# Designing a minibinder against a peptidase S9 domain

The target is a eukaryotic peptidase S9 prolyl oligopeptidase catalytic domain-containing protein.

Target sequence: MGFADPSKIAAVGISHGGFLTTHLIGQAPDKFAAAAARNPVCNFALMVGTTDIPDWCYYEAFGNEAKSNYTAAPSAEHLALFYDKSPISHVSKVKAPTLMILGAKDLRVPITDGLQYARALKENGRAG

Starting binder: QSYLGGLSPEQLAVLKIVLKQYYPDFDEDDDDEVEEAMEKFIKDHDYIIIDVDNKVLILMDRLQ

Predicted structure:
């Protein structure tokens, strides 16, 4: 793939790579000219209540302490940590035009993550 | 309908990369072949286009 500007690149990710993509475009917005993400993980605070593998959300947020912190009804403190670790906490900084490819049948990364993230991106475009 | 007219050059380049992952043989420099690849991609996955603007393009599976 050729980029017209060597100081800017495109971020393309699928599944877990989609999580990396949504994180990168928010945390390093000046490095990316465009992005594509398929079934991205965007918000652990939402995903933990909708996914078929909520343990994984705990592992991503707590690392080695996930097992000792796991609960089916996350506390407000857990949800705040989930949010802080999520790509959506950086969404206000995103500059890159973004293609979202969302699978309604994906039980691991529910479509609601991508839909929420896309809505947040559109709000940035309408800020004014 | 042409879905490509609303895309920035950068978005179009990224879309072509995604399309090449599914259909490696199309000519990405031929606009008609790019349109055909996009149409096939939407049809093969039963996607619908939810939203198109200069910031966000959303493709989503049709719900059952």
């Amino acid at each position: 793939m050729g980029f017209a500007d060597p100081s800017k690149i495109a971020a393309v990710g699928i599944s877990h790579g989609g999580f990396l993509t949504t994180h990168l475009i928010g945390q390093a917005p000046d490095k990316f000219a465009a992005a594509a993400a398929r079934n991205p993980v965007c918000n652990f605070a939402l995903m933990v209540g909708t996914t078929d593998i909520p343990d994984w959300c705990y592992y991503e947020a707590f690392g080695n302490e996930a097992k000792s912190n796991y609960t089916a009804a996350p506390s407000a403190e857990h949800l705040a940590l989930f949010y802080d670790k999520s790509p959506i906490s950086h969404v206000s900084k995103v500059k890159a035009p973004t293609l979202m490819i969302l699978g309604a049948k994906d039980l691991r990364v529910p479509i609601t993550d991508g839909l929420q993230y896309a809505r947040a991106l559109k709000e940035n475009g309408r800020a004014g | 309908q042409s879905y490509l007219g609303g895309l920035s050059p950068e978005q179009l380049a990224v879309l072509k990369i995604v399309l090449k992952q599914y259909y490696p043989d199309f000519d990405e420099d031929d606009d008609d072949e790019v349109e055909e690849a996009m149409e096939k991609f939407i049809k093969d996955h039963d996607y619908i286009i939810i939203d198109v603007d200069n910031k966000v393009l959303i493709l989503m599976d049709r719900l059952q």

All structures and binding outcomes here are computer predictions, not measurements.

## The second strand and its surroundings

Trial 1. The binder's Leu63, in the loop after its second strand, rests against target Ala104. What does the mutation L63I do?

Result: It is predicted to be harmless but no help, so the starting design stays. Ile63 also touches Ala104, suggesting that either side-chain shape serves here.

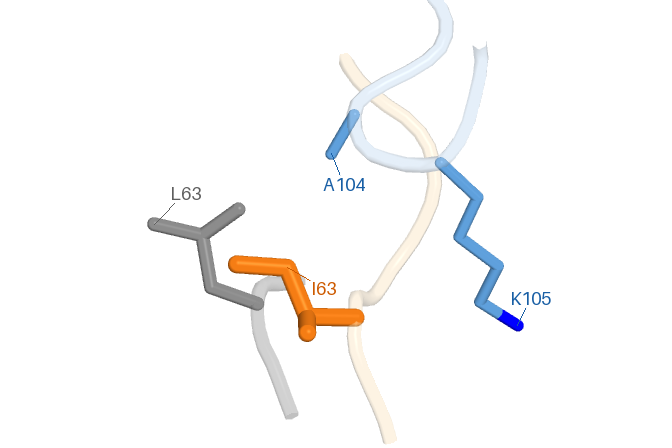
L63I near target Ala104 and Lys105, with the old side chain in gray, the new one in orange and target residues in blue. Each close-up shows one of several predicted models, with close polar atoms joined by dashes; a bond that most other predictions lack is treated as absent in the text.

Trial 2. Asp51, on the binder's first strand, lies against target Lys122 and forms a salt bridge with it. How does D51T fare?

Result: It comes out ahead in the prediction and is kept. Thr51 only grazes Lys122, while binder Met60 gains contact with target Leu102. That nonpolar packing may be worth more than the salt bridge, since charges pay a price for shedding water.

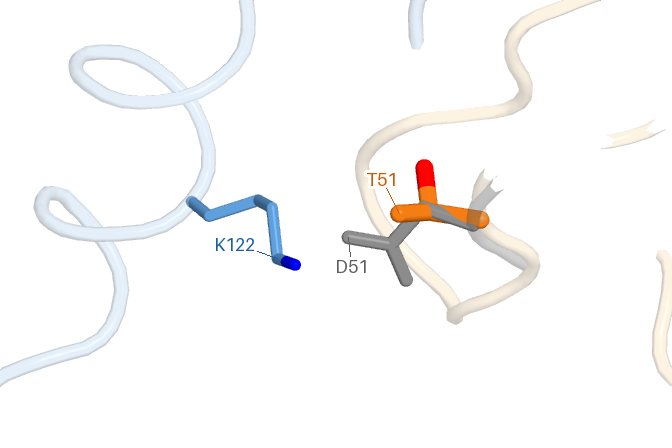
D51T beside target Lys122.

Trial 3. In the binder's first helix, Gln11 touches target Pro97 and Leu15 grazes Leu99. Binder loop residue Lys55 shares a backbone hydrogen bond with target Thr98, and Val56, on the second strand, meets target Leu121 and Lys122. What follows from Q11L, L15F, K55N and V56L together?

Result: The set is a predicted gain, and all four carry forward. Leu11 spans target Pro97, Thr98 and Leu99, and Phe15 settles on Leu99. Asn55 keeps the backbone bond and adds Pro97, while Leu56 adds Thr98. Fuller coverage of this largely nonpolar stretch probably helps, though no single mutation can be credited.

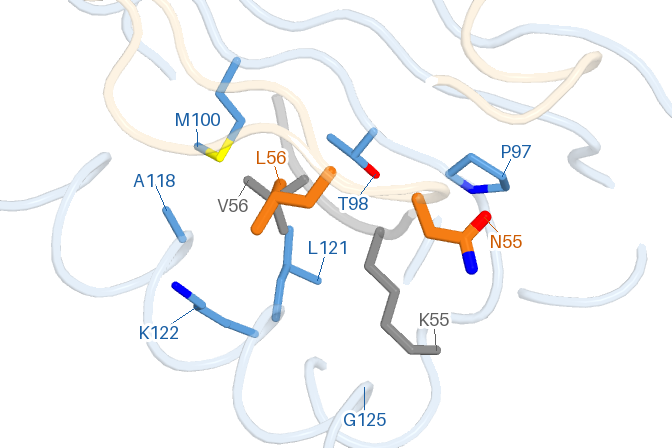
V56L and K55N with target residues including Pro97, Thr98, Leu121 and Lys122.

Trial 4. Asp53, on the binder's first strand, has no lasting contact with the target. Does D53E matter?

Result: It is computed to be unfavorable and is dropped. Glu53 reaches target Pro97 and the binder shifts. Its first helix gains contacts, but binder Asn55 and Leu56 lose hold of target Thr98. In this design, the longer side chain seems to favor a placement that frays the strand pairing.

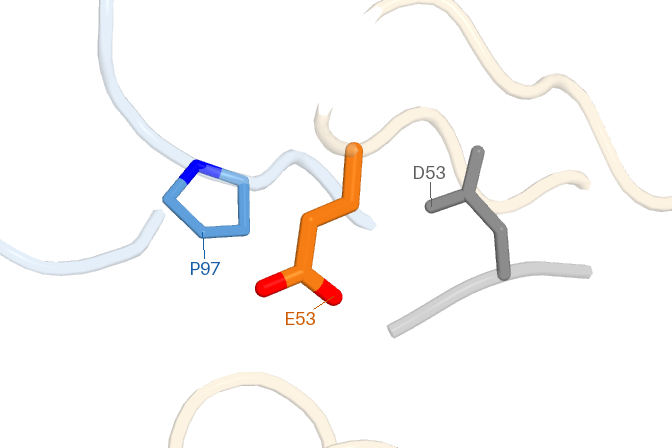
D53E near target Pro97, with the earlier binder overlaid on the new pose.

## The first helix and the strand pairing

Trial 5. Val14, in the binder's first helix, sits on target Ala34 and Ala35. What is the effect of V14I, which adds one carbon?

Result: The predicted loss is large, and valine stays. Ile14 additionally touches target Ala10, Val12 and Ala36, but binder Val18 loses the target's own Ile14. The site may be too tight for extra bulk, so that more contacts mean a poorer fit for the helix.

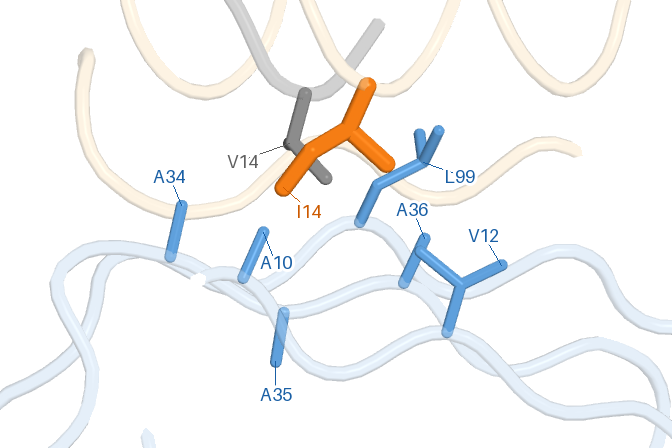
V14I among target Ala10, Val12, Ala34, Ala35, Ala36 and Leu99.

Trial 6. On the binder's first helix, Leu11 covers target Pro97 to Leu99 and Val18 meets target Ile14. On its second strand, Ile58 touches target Leu102 and Ala118, while Asp61 touches Gly103 and hydrogen-bonds to the backbones of Leu102 and Ala104. How do L11F, V18L, I58K and D61L fare?

Result: They come out far behind in the prediction and are discarded. The binder cannot be placed reliably, so contacts offer no explanation. A lysine at a nonpolar site, a crowded helix and the loss of a polar side chain at 61 are all possible causes.

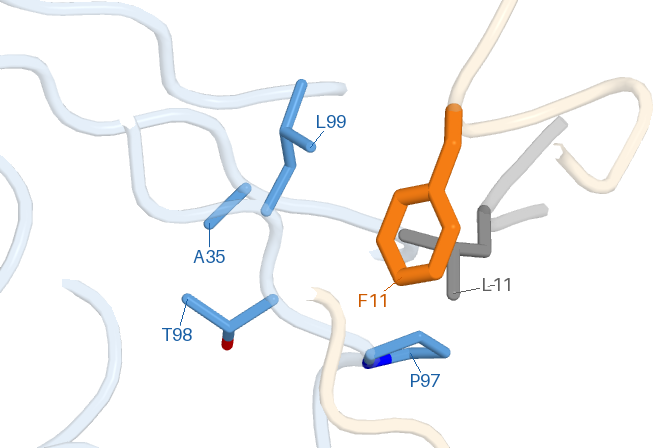
L11F with target Ala35, Pro97, Thr98 and Leu99.

Trial 7. In the binder's first helix, Gln21 brushes target Val12 and Ile14, and Tyr22 brushes Ile14. Binder Asp61 bonds to the target backbone at Leu102 and Ala104, and the terminal Gln64 just reaches target Lys105. What do Q21M, Y22I, D61Q and Q64E do?

Result: The group is predicted to be harmful and is not kept. Met21 rests on target Ile14 and Gln61 preserves the hydrogen bonds, but Ile22 and Glu64 make no stable contact. Binder Asn55 and Leu56 also lose their packing against target Pro97 and Thr98, a loosening that may account for the cost.

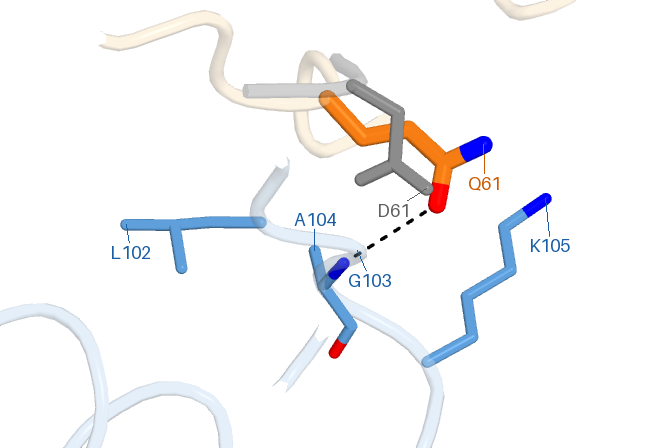
D61Q beside target Leu102, Gly103, Ala104 and Lys105.

Trial 8. Binder Phe15, Leu57 and Leu59 gather around target Leu99. The backbones of binder Asn55, Leu57 and Leu59 also pair with the target strand at Thr98, Met100 and Leu102. What happens with F15V, N55R, L57F and L59F?

Result: A large predicted loss leaves the best design so far unchanged. Val15 still touches Leu99, but the binder moves and those backbone bonds disappear. Phe57 now lies on target Ala118 and Lys122, while Phe59 and Arg55 only skim the target. The aromatic rings may not fit where the leucines did, though their effect is not isolated.

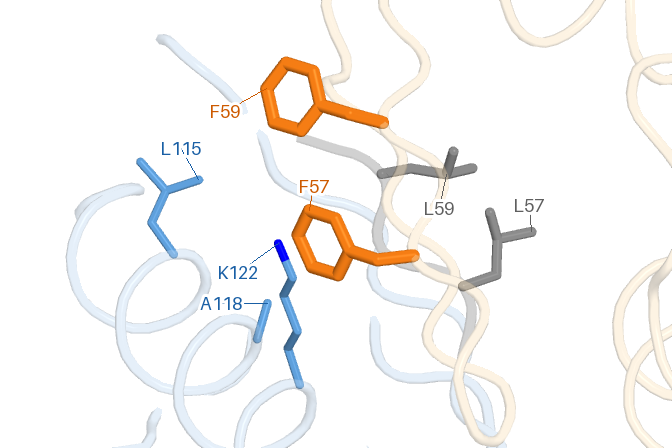
L57F and L59F with target Leu115, Ala118 and Lys122, the earlier binder overlaid on the new pose.

Trial 9. Binder Val14 contacts target Ala34 and Ala35, while binder Asn55 and Leu57 hold the stretch from target Pro97 to Met100. How does the design respond to V14P, N55R and L57H?

Result: The combination is computed to be strongly unfavorable and is set aside. In a shifted pose, Pro14 keeps only Ala34, and neither Arg55 nor His57 holds the target. Proline can distort a helix and histidine is more polar than leucine, so both helix and strand may suffer.

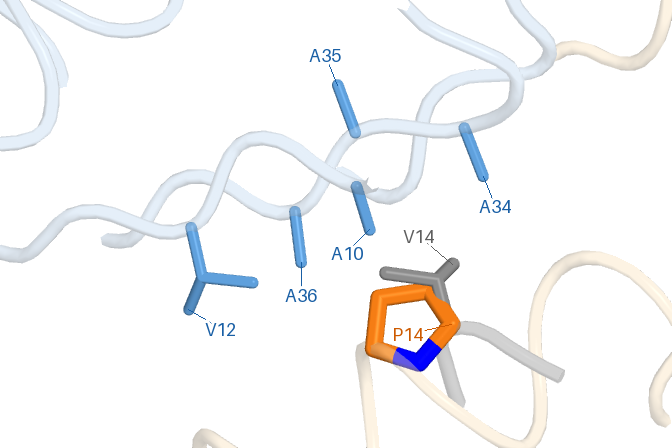
V14P with target Ala10, Val12 and Ala34 to Ala36.

Trial 10. Val52 and Asp53, on the binder's first strand, make no lasting target contact. Ile58, on its second, touches target Leu102 and Ala118. What comes of V52D, D53E and I58V?

Result: Together they are predicted to be helpful, giving a new best design so far. Val58 keeps the old contacts and adds target Met100, Glu53 grazes target Lys122, and Asp52 stays clear. The smaller valine may seat the strand better. D53E alone is a predicted loss, so its companions apparently alter or outweigh its effect.

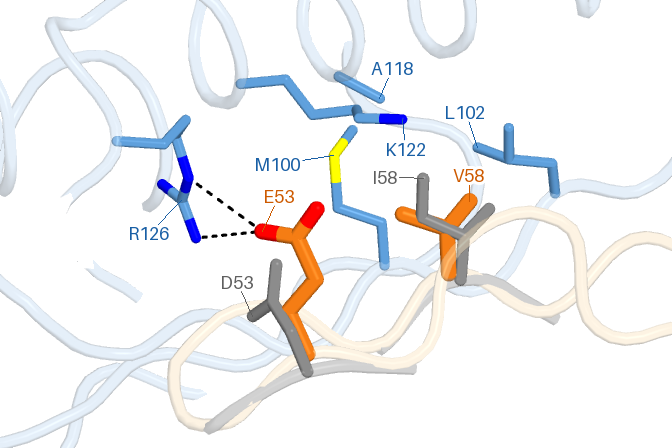
I58V and D53E with target Met100, Leu102, Ala118, Lys122 and Arg126.

Trial 11. Leu57, on the binder's second strand, lies against target Leu99 and makes backbone hydrogen bonds with Thr98 and Met100. What does L57K do?

Result: It falls far behind in the prediction, and leucine is retained. The binder shifts, Lys57 finds no stable partner, and binder Asn55 loses its bond to Thr98. Lysine has the same backbone groups as leucine, so the pairing appears to depend on a suitable nonpolar side chain here.

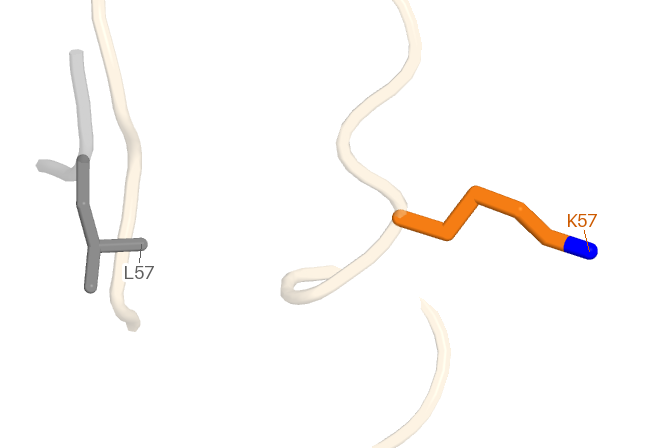
L57K, with the earlier binder overlaid on the new pose.

## The loops and the ends of the second strand

Trial 12. Glu10, early in the binder's first helix, touches Pro97 in a target loop. How does E10P fare?

Result: The prediction is essentially unchanged, and Glu10 stays. Pro10 also touches Pro97. Proline is often tolerated in the first turn of a helix, which may explain why it is accepted here.

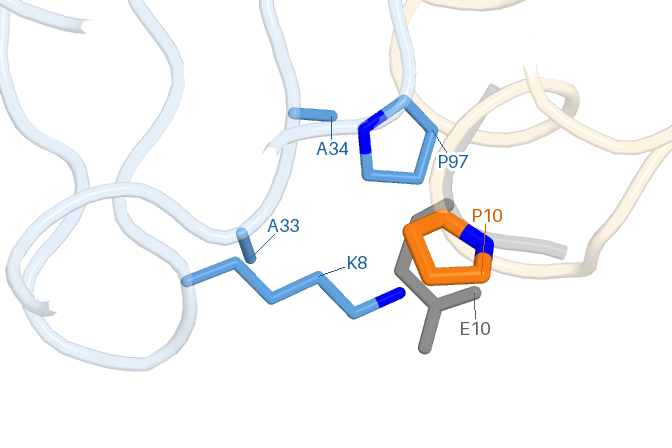
E10P near target Lys8, Ala33, Ala34 and Pro97.

Trial 13. In the binder's loops, Glu28 grazes target Met1, Asn54 has no regular partner, and Asn55 holds target Pro97 and Thr98. Binder Leu57 pairs with the target strand and touches Leu99. What is the effect of E28I, N54S, N55W and L57I?

Result: They are predicted to be very harmful, and none is kept. No dependable pose emerges, leaving the cause uncertain. Bulky tryptophan or beta-branched isoleucine could disturb the start of the strand pairing.

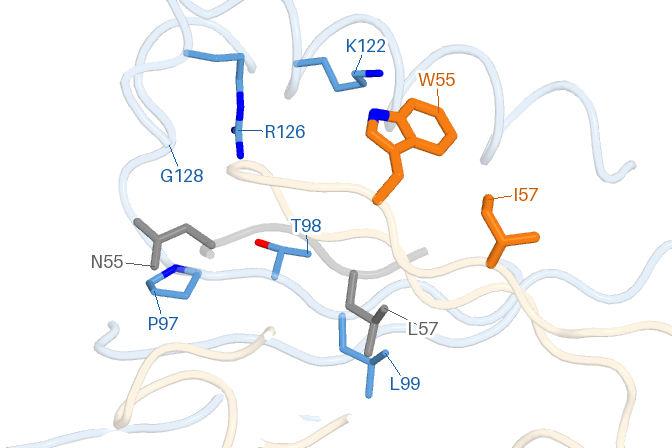
N55W and L57I overlaid on the earlier design's pose, with target residues including Pro97, Thr98 and Leu99.

Trial 14. Asp61 ends the binder's second strand, touching target Gly103 and hydrogen-bonding to the backbones of Leu102 and Ala104. Does D61E make a difference?

Result: It is computed to be favorable and is adopted. Glu61 makes the same contacts, so these do not explain the gain. Farther away, binder Glu10 picks up target Phe3 and binder Ile17 picks up Met1, perhaps reflecting a subtle settling of the helix.

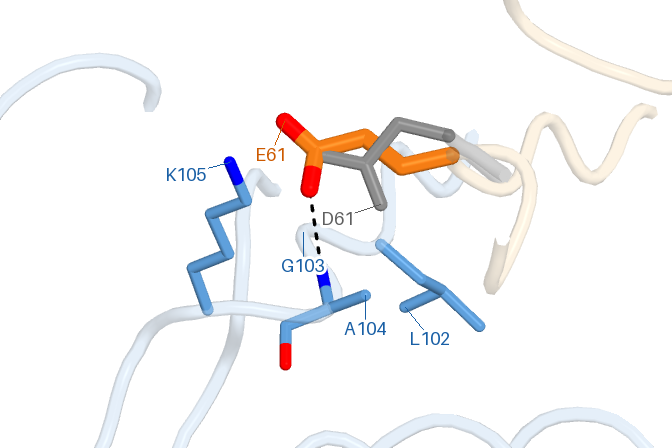
D61E beside target Leu102, Gly103, Ala104 and Lys105.

Trial 15. Binder loop residue Ser8 skims target Pro97, and Ala13 in the first helix touches target Phe3. On the second strand, Leu56 meets target Thr98, Leu121 and Lys122, while Leu59 touches Leu99 and pairs with Met100 and Leu102. What do S8T, A13D, L56F and L59I bring?

Result: They bring a large predicted loss and are dropped. Thr8 loses contact, while Asp13 keeps Phe3 and bonds to the backbone of target Gly2. Phe56 loses Lys122, and Ile59 keeps its backbone bonds but trades Leu99 for Ile101. The first helix also gives up contacts with target Met1, Phe3 and Leu99, so poorer packing plausibly outweighs the new bond.

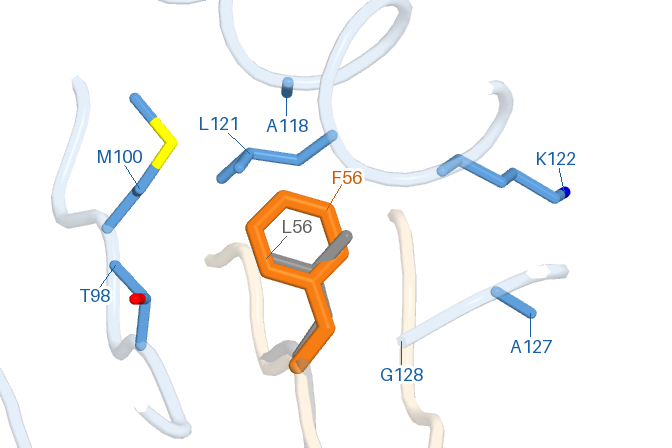
L56F with target residues including Thr98, Leu121 and Lys122.

Trial 16. Binder Leu56 lies between Thr98 on the target's strand and Leu121 and Lys122 on its helix. How does L56D fare?

Result: It is computed to be highly unfavorable, so leucine remains. The binder moves, Asp56 holds nothing, and binder Glu53 loses a salt bridge with Lys122. Despite the nearby lysine, this site seems to need nonpolar bulk that a short, charged side chain cannot supply.

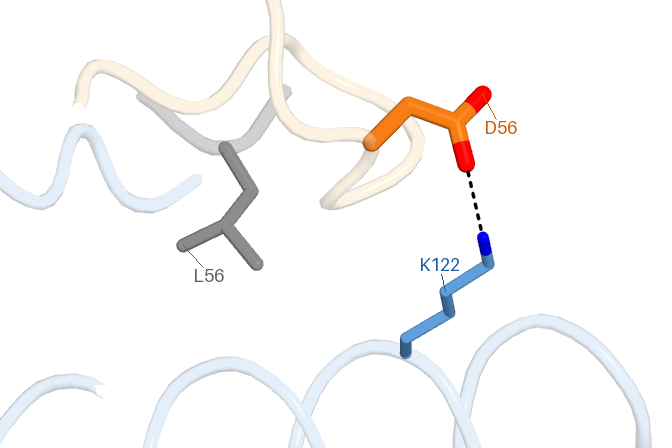
L56D near target Lys122, with the earlier binder overlaid on the new pose.

## The whole interface

The best design overall comes from trial 14 and is far ahead of the start in the prediction. It carries Q11L, L15F, D51T, V52D, D53E, K55N, V56L, I58V and D61E.

Final binder: QSYLGGLSPELLAVFKIVLKQYYPDFDEDDDDEVEEAMEKFIKDHDYIIITDENNLLVLMERLQ

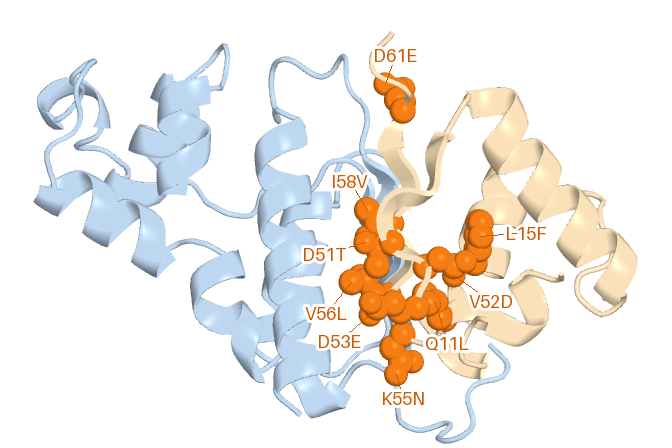
The final complex, with the target in pale blue, the binder in pale orange and side chains that differ from the start as orange spheres.

The predictions favor a binder whose residues 55 to 61 pair, backbone to backbone, with target Thr98 to Leu102. Aliphatic side chains support this pairing: binder Leu56 against target Leu121 and Lys122, Leu57 and Leu59 on Leu99, and Val58 against Met100, Leu102 and Ala118. Polar residues suit the ends, with asparagine at 55 and glutamate preferred to aspartate at 61. Nearby, binder Glu53 forms modelled salt bridges with target Lys122 and Arg126, whereas position 51 does better with threonine than with a salt-bridging aspartate.

They also favor a nonpolar face on the binder's first helix, with Leu11, Phe15 and Val18 around target Leu99 and a compact Val14 on target Ala34 to Ala36. Positions 10 and 63 tolerate the replacements tried.

The clearest things to avoid are aspartate at 56, lysine at 57 and the extra bulk of isoleucine at 14. Aromatic residues at 55, 56, 57 or 59 and lysine at 58 also accompany large predicted losses, although each is tested only alongside other mutations.